# Editing a nanobody against a Thermococcus DUF2299 protein

The starting design was a 124-residue nanobody (VHH) directed at a DUF2299 domain-containing protein from Thermococcus. Every structure and binding effect described here was computed, not measured.

Target sequence: MAGTHETIEVIKGIIHILEQAKMPSGIHIENSRDVTVEGNILINCGIEVKNSEKVEVFANRVDDKTRGEVIELLYDLIALLKYQPRDRSKIKEVLSKIKQIAEPVYYALISVSTLKDIMGL

Starting nanobody: QVKLEESGGGLVQAGGSLRLSCAASERDFIPILMAWFRQAPGAEREFVAVIMYSGQLTYYADSVKGRFTISRDNAKVTVYLQMNNLKREDTAVYFCAVHAVDNDDDSLDRYEYWGQGTQVTVSS

Computed backbone of the complex, before any changes:
């Protein structure tokens, strides 16, 4: 039981980090001129331009939907860990979805012994 | 203090349909589980269905599988139960229940918020 509670607290911590990483600058341009921002993929962050001139921003992609989806999956994971009887196949399914869309979050999760054990790692 | 308000109950003929709703009075909490239970006269309260936060993970009692569908709207903090092909044995008071992420209880048997119930009566 202590391992499950500690695992849930880790997941809550990851959710908090994701919520605090709202769309702030991923690329910050300030006091500049003649700057081109092109071809970047921005996940859960945006482009901020301050006190600058002749700044061109094109062909960049912002994917904020992924952050929301990860947070929902993390809440599902908490619920699955609390649910009795524990559905190991659904836990594996949710972890696999997280790996597909937010691989660093997946590796943080499986560093926790309870989830590592469930995954057979 | 979260209050849950059920609606949509009533009298319906066998084979008919009803849609129950349950809305939370507050939106400043995370209901990671929302569920429906029911209690027939003289019986113990029984599980009907549960839905997890994303809306994609659901569990149903065997007696209602294929006939009932649970869904949720997180923006309204509301859970729904679509009941189709109703039978006389579905007659009961239906309760919604919520487990919030801030609940420290490791057991999901203890939902911390319950509605007052809405009566569903299925006639021949």
């Amino acid at each position: 039981m202590a391992g499950t509670h500690e695992t849930i607290e880790v997941i809550k911590g990851i959710i908090h980090i994701l919520e605090q990483a709202k769309m702030p600058s991923g690329i910050h341009i300030e006091n500049s001129r003649d700057v081109t921002v092109e071809g970047n993929i921005l996940i859960n962050c945006g482009i901020e331009v301050k006190n600058s001139e002749k700044v061109e921003v094109f062909a960049n992609r912002v994917d904020d939907k992924t952050r929301g989806e990860v947070i929902e999956l993390l809440y599902d994971l908490i619920a699955l860990l609390k649910y009795q009887p524990r559905d190991r196949s659904k836990i594996k399914e949710v972890l696999s979805k997280i790996k597909q869309i937010a691989e660093p979050v997946y590796y943080a999760l499986i560093s926790v012994s309870t989830l590592k054990d469930i995954m057979g790692l | 203090q979260v209050k849950l308000e059920e609606s949509g109950g009533g009298l319906v003929q066998a084979g008919g349909s009803l849609r129950l709703s349950c809305a939370a009075s507050e939106r400043d909490f995370i209901p990671i589980l929302m569920a429906w239970f029911r209690q027939a006269p003289g019986a113990e309260r029984e599980f009907v269905a549960v839905i997890m936060y994303s809306g994609q993970l659901t569990y149903y009692a065997d007696s209602v599988k294929g006939r009932f569908t649970i869904s949720r709207d997180n923006a309204k903090v509301t859970v729904y139960l679509q009941m189709n092909n109703l039978k006389r044995e579905d007659t009961a008071v239906y309760f919604c229940a919520v487990h919030a992420v801030d609940n420290d209880d490791d057991s999901l048997d203890r939902y911390e918020y319950w509605g007052q119930g809405t009566q569903v009566t299925v006639s021949s």

Numbering runs sequentially along each chain rather than by an antibody scheme, and residues belong to the binder unless marked as the target's.

All three CDR loops met a largely helical surface. In CDR1, I30, I32 and L33 covered target Y75 and A79. CDR2 stretched from target E72 to K90, hydrogen-bonding to target D76 and D87. CDR3 formed hydrogen bonds to target K12 and K82 and rested V101 against target Y75 and I78.

## 1. M52→W + D105→P

With M52→W + D105→P, predicted binding suffered badly, and no reliable pose emerged. M52 in CDR2 had nestled against target A79, L80 and Y83, while D105 in CDR3 had no lasting contact. The bulky indole may not have fitted, or proline may have distorted the loop. Neither edit was kept.

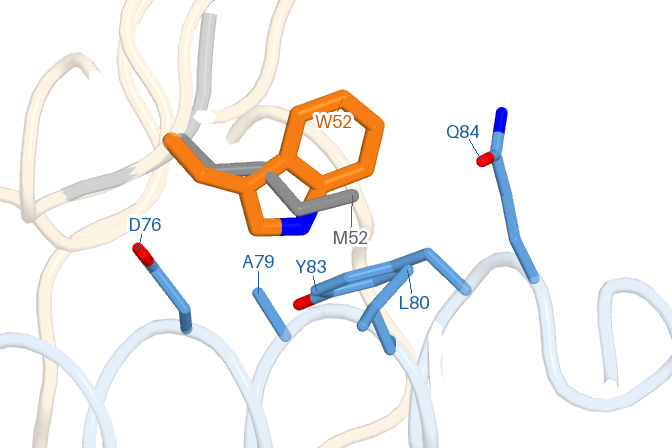
M52→W near target A79, L80 and Y83, with the old side chain gray, the new one orange and target residues blue. These views use one predicted model apiece and draw its polar contacts as dashes; the discussion ignores those that don't recur across predictions.

## 2. Q56→R

Q56→R yielded a binder predicted to be about as good as the best design so far. This CDR2 position, previously without a consistent partner, gained a salt bridge to target E69 but also approached the positive target K97. Attraction and repulsion may have cancelled, and glutamine stayed.

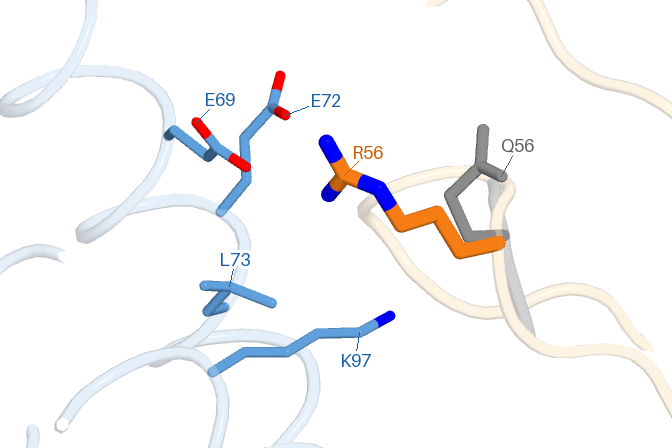
Q56→R with target E69, E72, L73 and K97.

## 3. Y53→I + Y59→W

Applied to the best design so far, Y53→I + Y59→W strongly disfavored modelled binding. In CDR2, Y53 had lain against target E72 and Y75, while Y59 touched target Y83 and hydrogen-bonded to target D87. The variant could not be placed with confidence and was dropped. Losing either the first ring or the second hydroxyl could have been responsible.

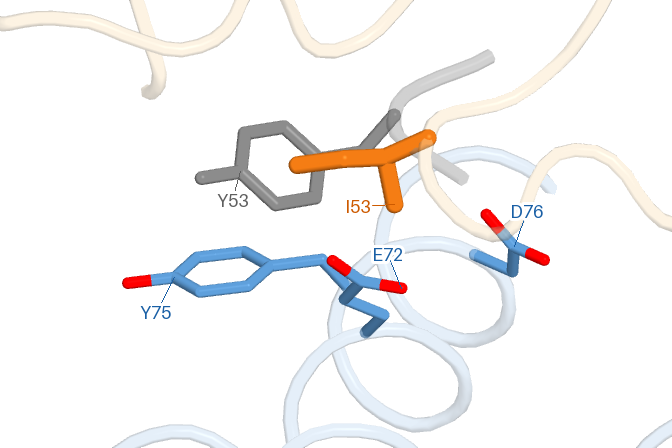
Y53→I with target E72, Y75 and D76.

## 4. I30→V + A100→H

Predicted affinity after I30→V + A100→H stood roughly level with that of the best design so far. The shorter valine still reached target Y75, and CDR3 position 100 only grazed target K82 with either side chain. The pair was not kept.

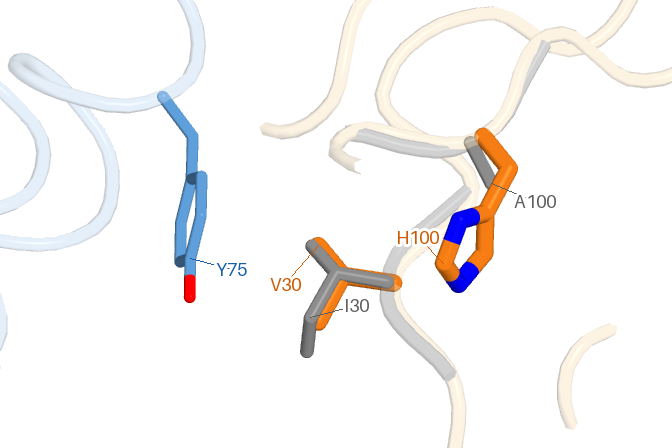
I30→V + A100→H with target Y75.

## 5. A100→T + S107→N

Honestly, the A100→T + S107→N mutant looked like an improvement in the prediction. In CDR3, threonine brushed target K82 as alanine had, and position 107 still had no regular partner, so the contacts did not explain the gain. Both edits were carried forward.

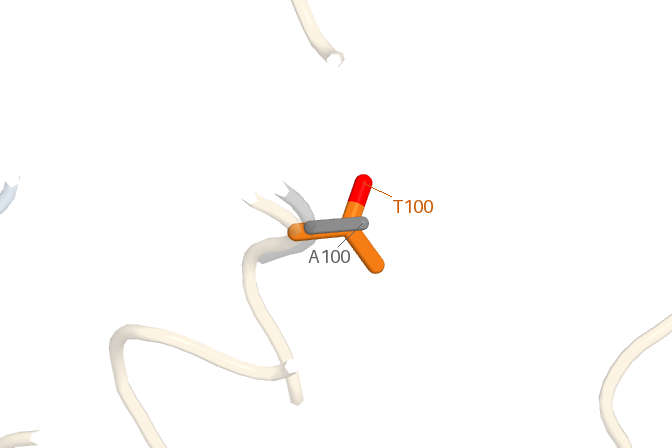
A100→T, with no target residue near enough to draw.

## 6. I32→R + N103→G

As for I32→R + N103→G, computed binding fell sharply, leaving no trustworthy pose. I32 had sat on target Y75 and A79, and N103 had made a backbone hydrogen bond to target K82. A charge on that nonpolar patch, or a floppier CDR3, might explain the loss. Both edits were discarded.

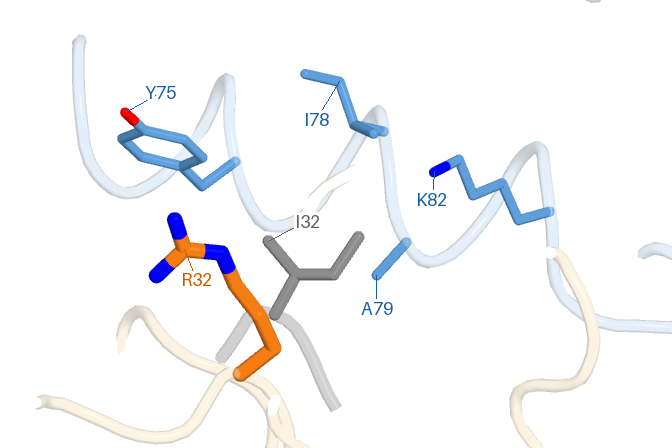
I32→R with target Y75, I78, A79 and K82.

## 7. V101→E

V101→E gave a binder predicted to be looser than the best design so far. Glutamate kept the backbone hydrogen bond to target K12 and the contact with target Y75, and added a salt bridge to that lysine, but lost touch with target I78. Nonpolar packing was apparently worth more here than the charge pair, and valine stayed.

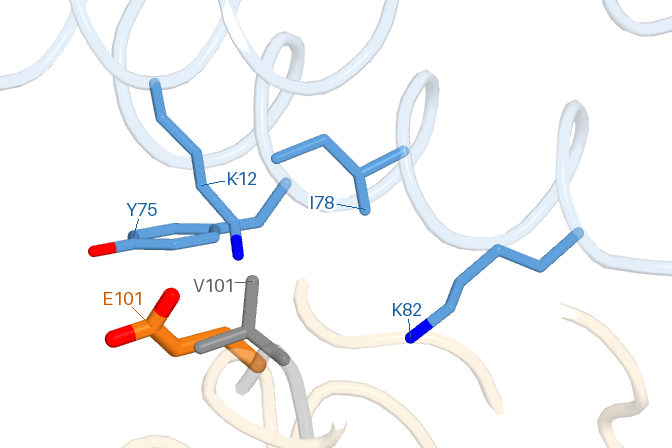
V101→E with target K12, Y75, I78 and K82.

## 8. M52→E

Applied to the best design so far, M52→E disfavored predicted binding. Methionine's packing on target A79, L80 and Y83 gave way to a hydrogen bond with that tyrosine and a negative charge near target D76. Binder R110 now touched target Y83, but Y59 lost its hydrogen bond to target D87. An acid probably suited this greasy, acid-edged site poorly, and the edit was dropped.

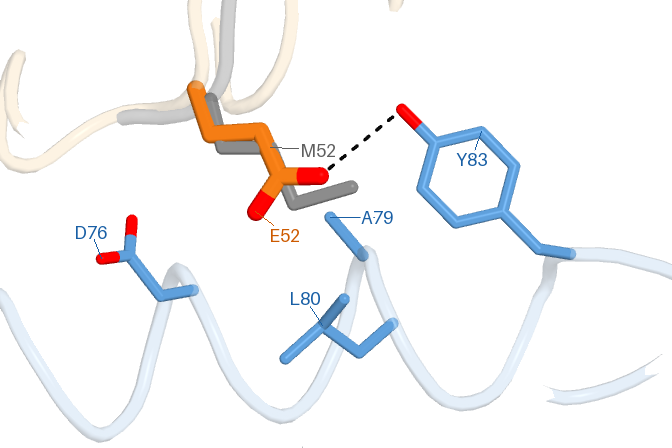
M52→E with target D76, A79, L80 and Y83.

## 9. D106→E

Computed affinity after D106→E stood about where it had been. Neither acid made a lasting target contact from this CDR3 position, so the extra length seemingly offered nothing. Aspartate was retained.

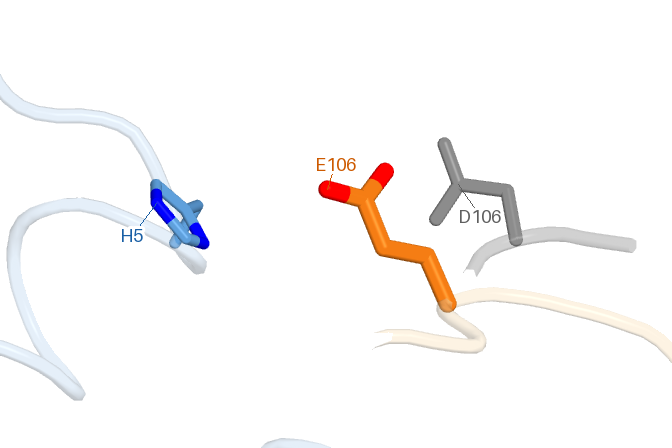
D106→E with target H5, the old binder laid onto the new pose.

## 10. D109→N

The D109→N mutant looked like a wash in the prediction. Swapping the acid for an amide removed a charge from CDR3, but neither side chain consistently engaged the target. The best design so far was unchanged.

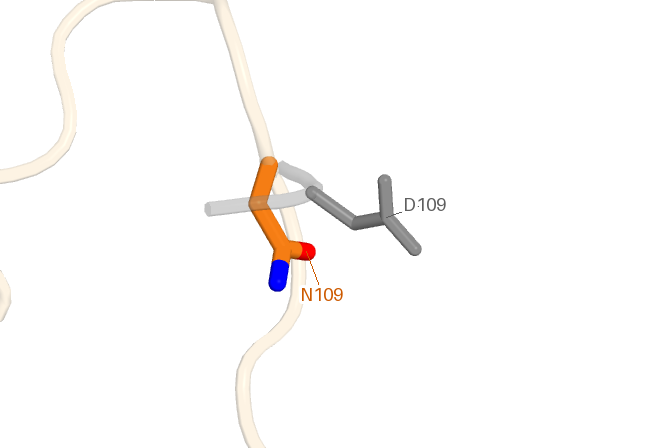
D109→N, with no target residue within drawing range.

## 11. Y53→N + V101→K

With Y53→N + V101→K, modelled binding suffered heavily, and no dependable pose was found. Both original side chains had leaned on target Y75, one from CDR2 and one from CDR3. Polar replacements may have undone that packing, and the new lysine may have repelled target K12. The pair was set aside.

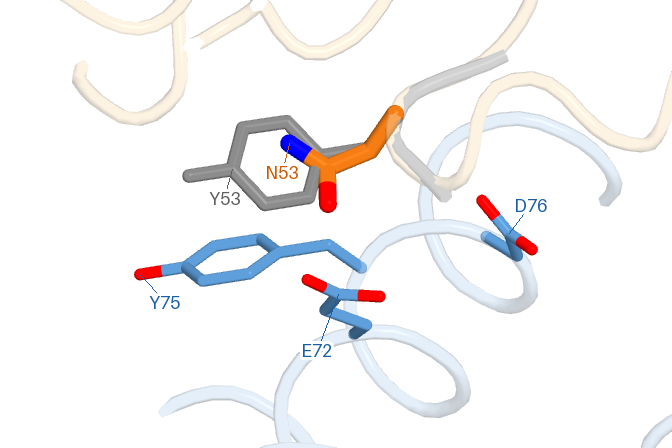
Y53→N with target E72, Y75 and D76.

## 12. L108→G

L108→G yielded a binder predicted to be tighter. Leucine had touched target K82 at the start but had no stable contact in the best design so far. Glycine formed a backbone-to-backbone hydrogen bond with target K82, D105 gained a backbone hydrogen bond to the same residue, and D106 settled against target T4 and H5. Y59 lost a contact with target K90. Glycine's flexibility probably let CDR3 draw closer, and the edit was carried forward.

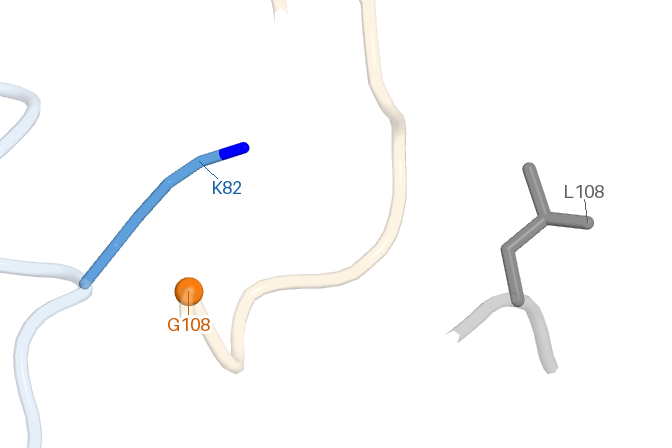
L108→G with target K82, the old binder laid onto the new pose.

## 13. Y59→F + D105→L

Applied to the best design so far, Y59→F + D105→L greatly weakened predicted binding. Phenylalanine lay against target Y83 and K90 but lacked the hydroxyl to bond with target D87. In CDR3, positions 105 and 108 lost their backbone bonds to target K82, although V101 gained one, and D106 left target T4 and H5. Either edit could have done the damage, and neither was kept.

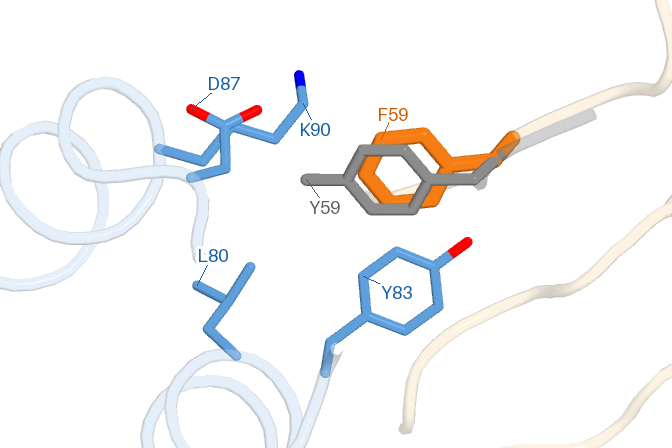
Y59→F with target L80, Y83, D87 and K90.

## 14. M52→L + D109→N

Predicted affinity after M52→L + D109→N stood above that of the best design so far. Leucine stayed on target A79 and L80 while trading target Y83 for target D76. Where D109 had only grazed target Q84, asparagine packed against target Y83 and Q84 and hydrogen-bonded to the latter's backbone. Y59 regained target K90, while I32, L57 and D106 lost contact with target I78, L80 and T4, respectively.

D109→N alone had been neutral before G108 arrived, so the altered loop may have brought it within reach, but leucine's share could not be separated. Both edits were carried forward.

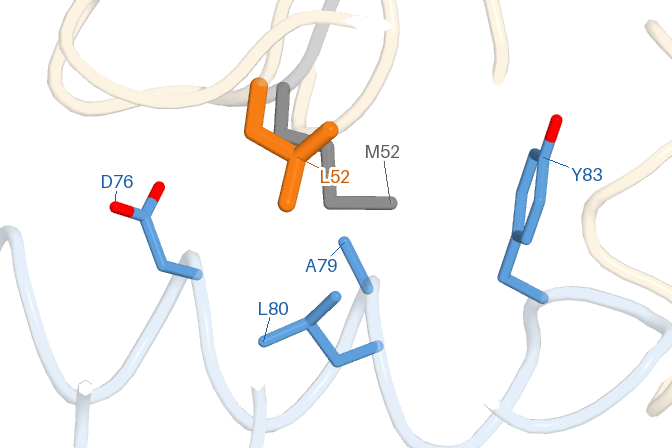
M52→L with target D76, A79, L80 and Y83.

## 15. G108→D

The G108→D mutant looked like a step backward in the prediction. Positions 108 and 105 lost their backbone bonds to target K82, and N109 slipped off target Y83. V101 switched its backbone bond from target K12 to target K82, D102 formed a salt bridge with target K12, and S54 touched target E72, apparently without compensating. Like leucine, aspartate may have hindered a loop shape open to glycine, which stayed.

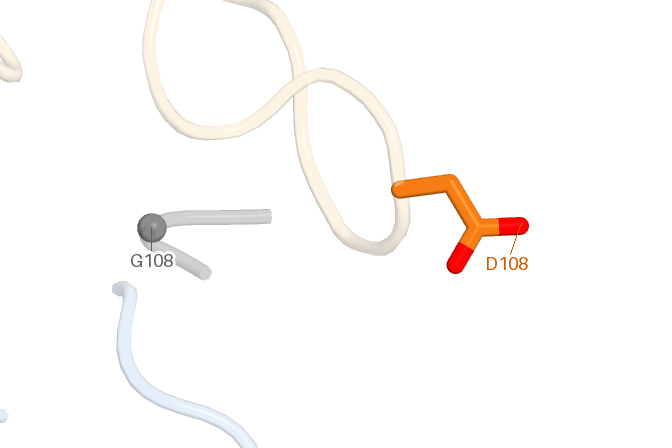
G108→D, the old binder laid onto the new pose, with no target residue near enough to draw.

## 16. Y53→N + S54→R

With Y53→N + S54→R, computed binding suffered. Asparagine hydrogen-bonded to target E72 and D76 and still touched target Y75. Arginine formed a salt bridge with target E72 but gave up serine's hydrogen bonds to target D76. Packing shifted elsewhere, with gains for L33 and L57 and losses for L52, Y59 and N109, while D104 approached the like-charged target E9. The new polar contacts seemingly did not repay what was lost, and neither edit was kept.

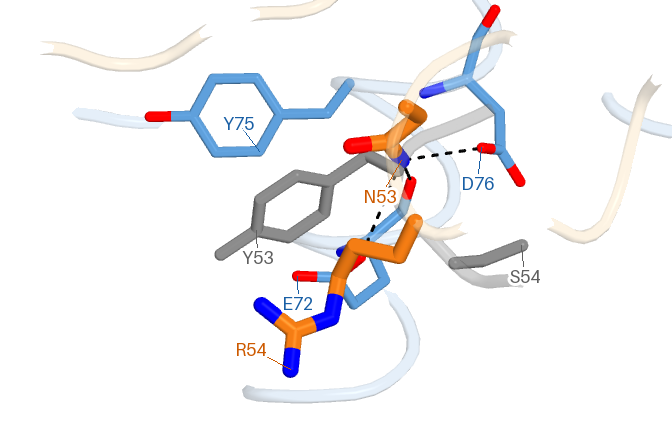
Y53→N + S54→R with target E72, Y75 and D76.

## The final design

The overall best came from trial 14 and carried M52→L + A100→T + S107→N + L108→G + D109→N. It was predicted to bind far better than the start, with a confidently modelled interface in which N107 also touched target Q84.

Final sequence: QVKLEESGGGLVQAGGSLRLSCAASERDFIPILMAWFRQAPGAEREFVAVILYSGQLTYYADSVKGRFTISRDNAKVTVYLQMNNLKREDTAVYFCAVHTVDNDDDNGNRYEYWGQGTQVTVSS

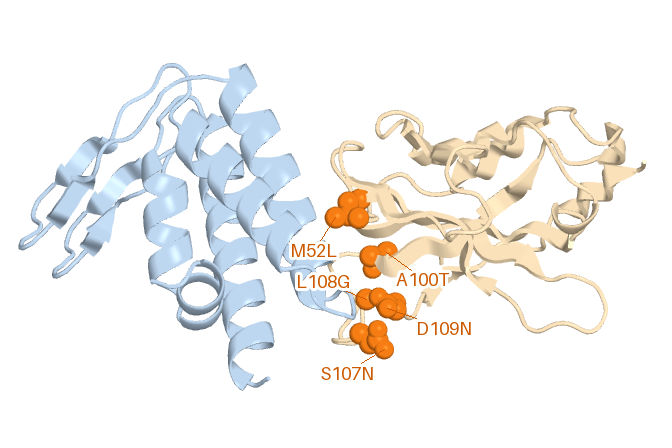
The final complex, with the target pale blue, the binder pale orange and side chains that differ from the start as orange spheres.

## What this target wants

The predictions favored nonpolar side chains over target Y75, I78, A79 and L80, supplied by binder I30, I32, L33, L52 and V101. Beside that patch, they favored keeping the Y53 ring against target E72 and Y75, the small S54 bonded to target D76, and the Y59 hydroxyl reaching target D87, although these positions were only tested in paired edits.

Target K82 anchored CDR3 through H99 and the backbone at positions 103, 105 and 108. Glycine was the preferred residue tried at 108, and neutral amides at 107 and 109 accompanied it against target Q84.

The predictions disfavored acids at 52, 101 and 108. Paired edits also cast suspicion on tryptophan at 52 or 59, positive charges at 32, 54 or 101, and replacing D105. No variant that gained a salt bridge improved predicted binding, so the modelled preference was for snug nonpolar packing and a CDR3 backbone free to hydrogen-bond with target K82.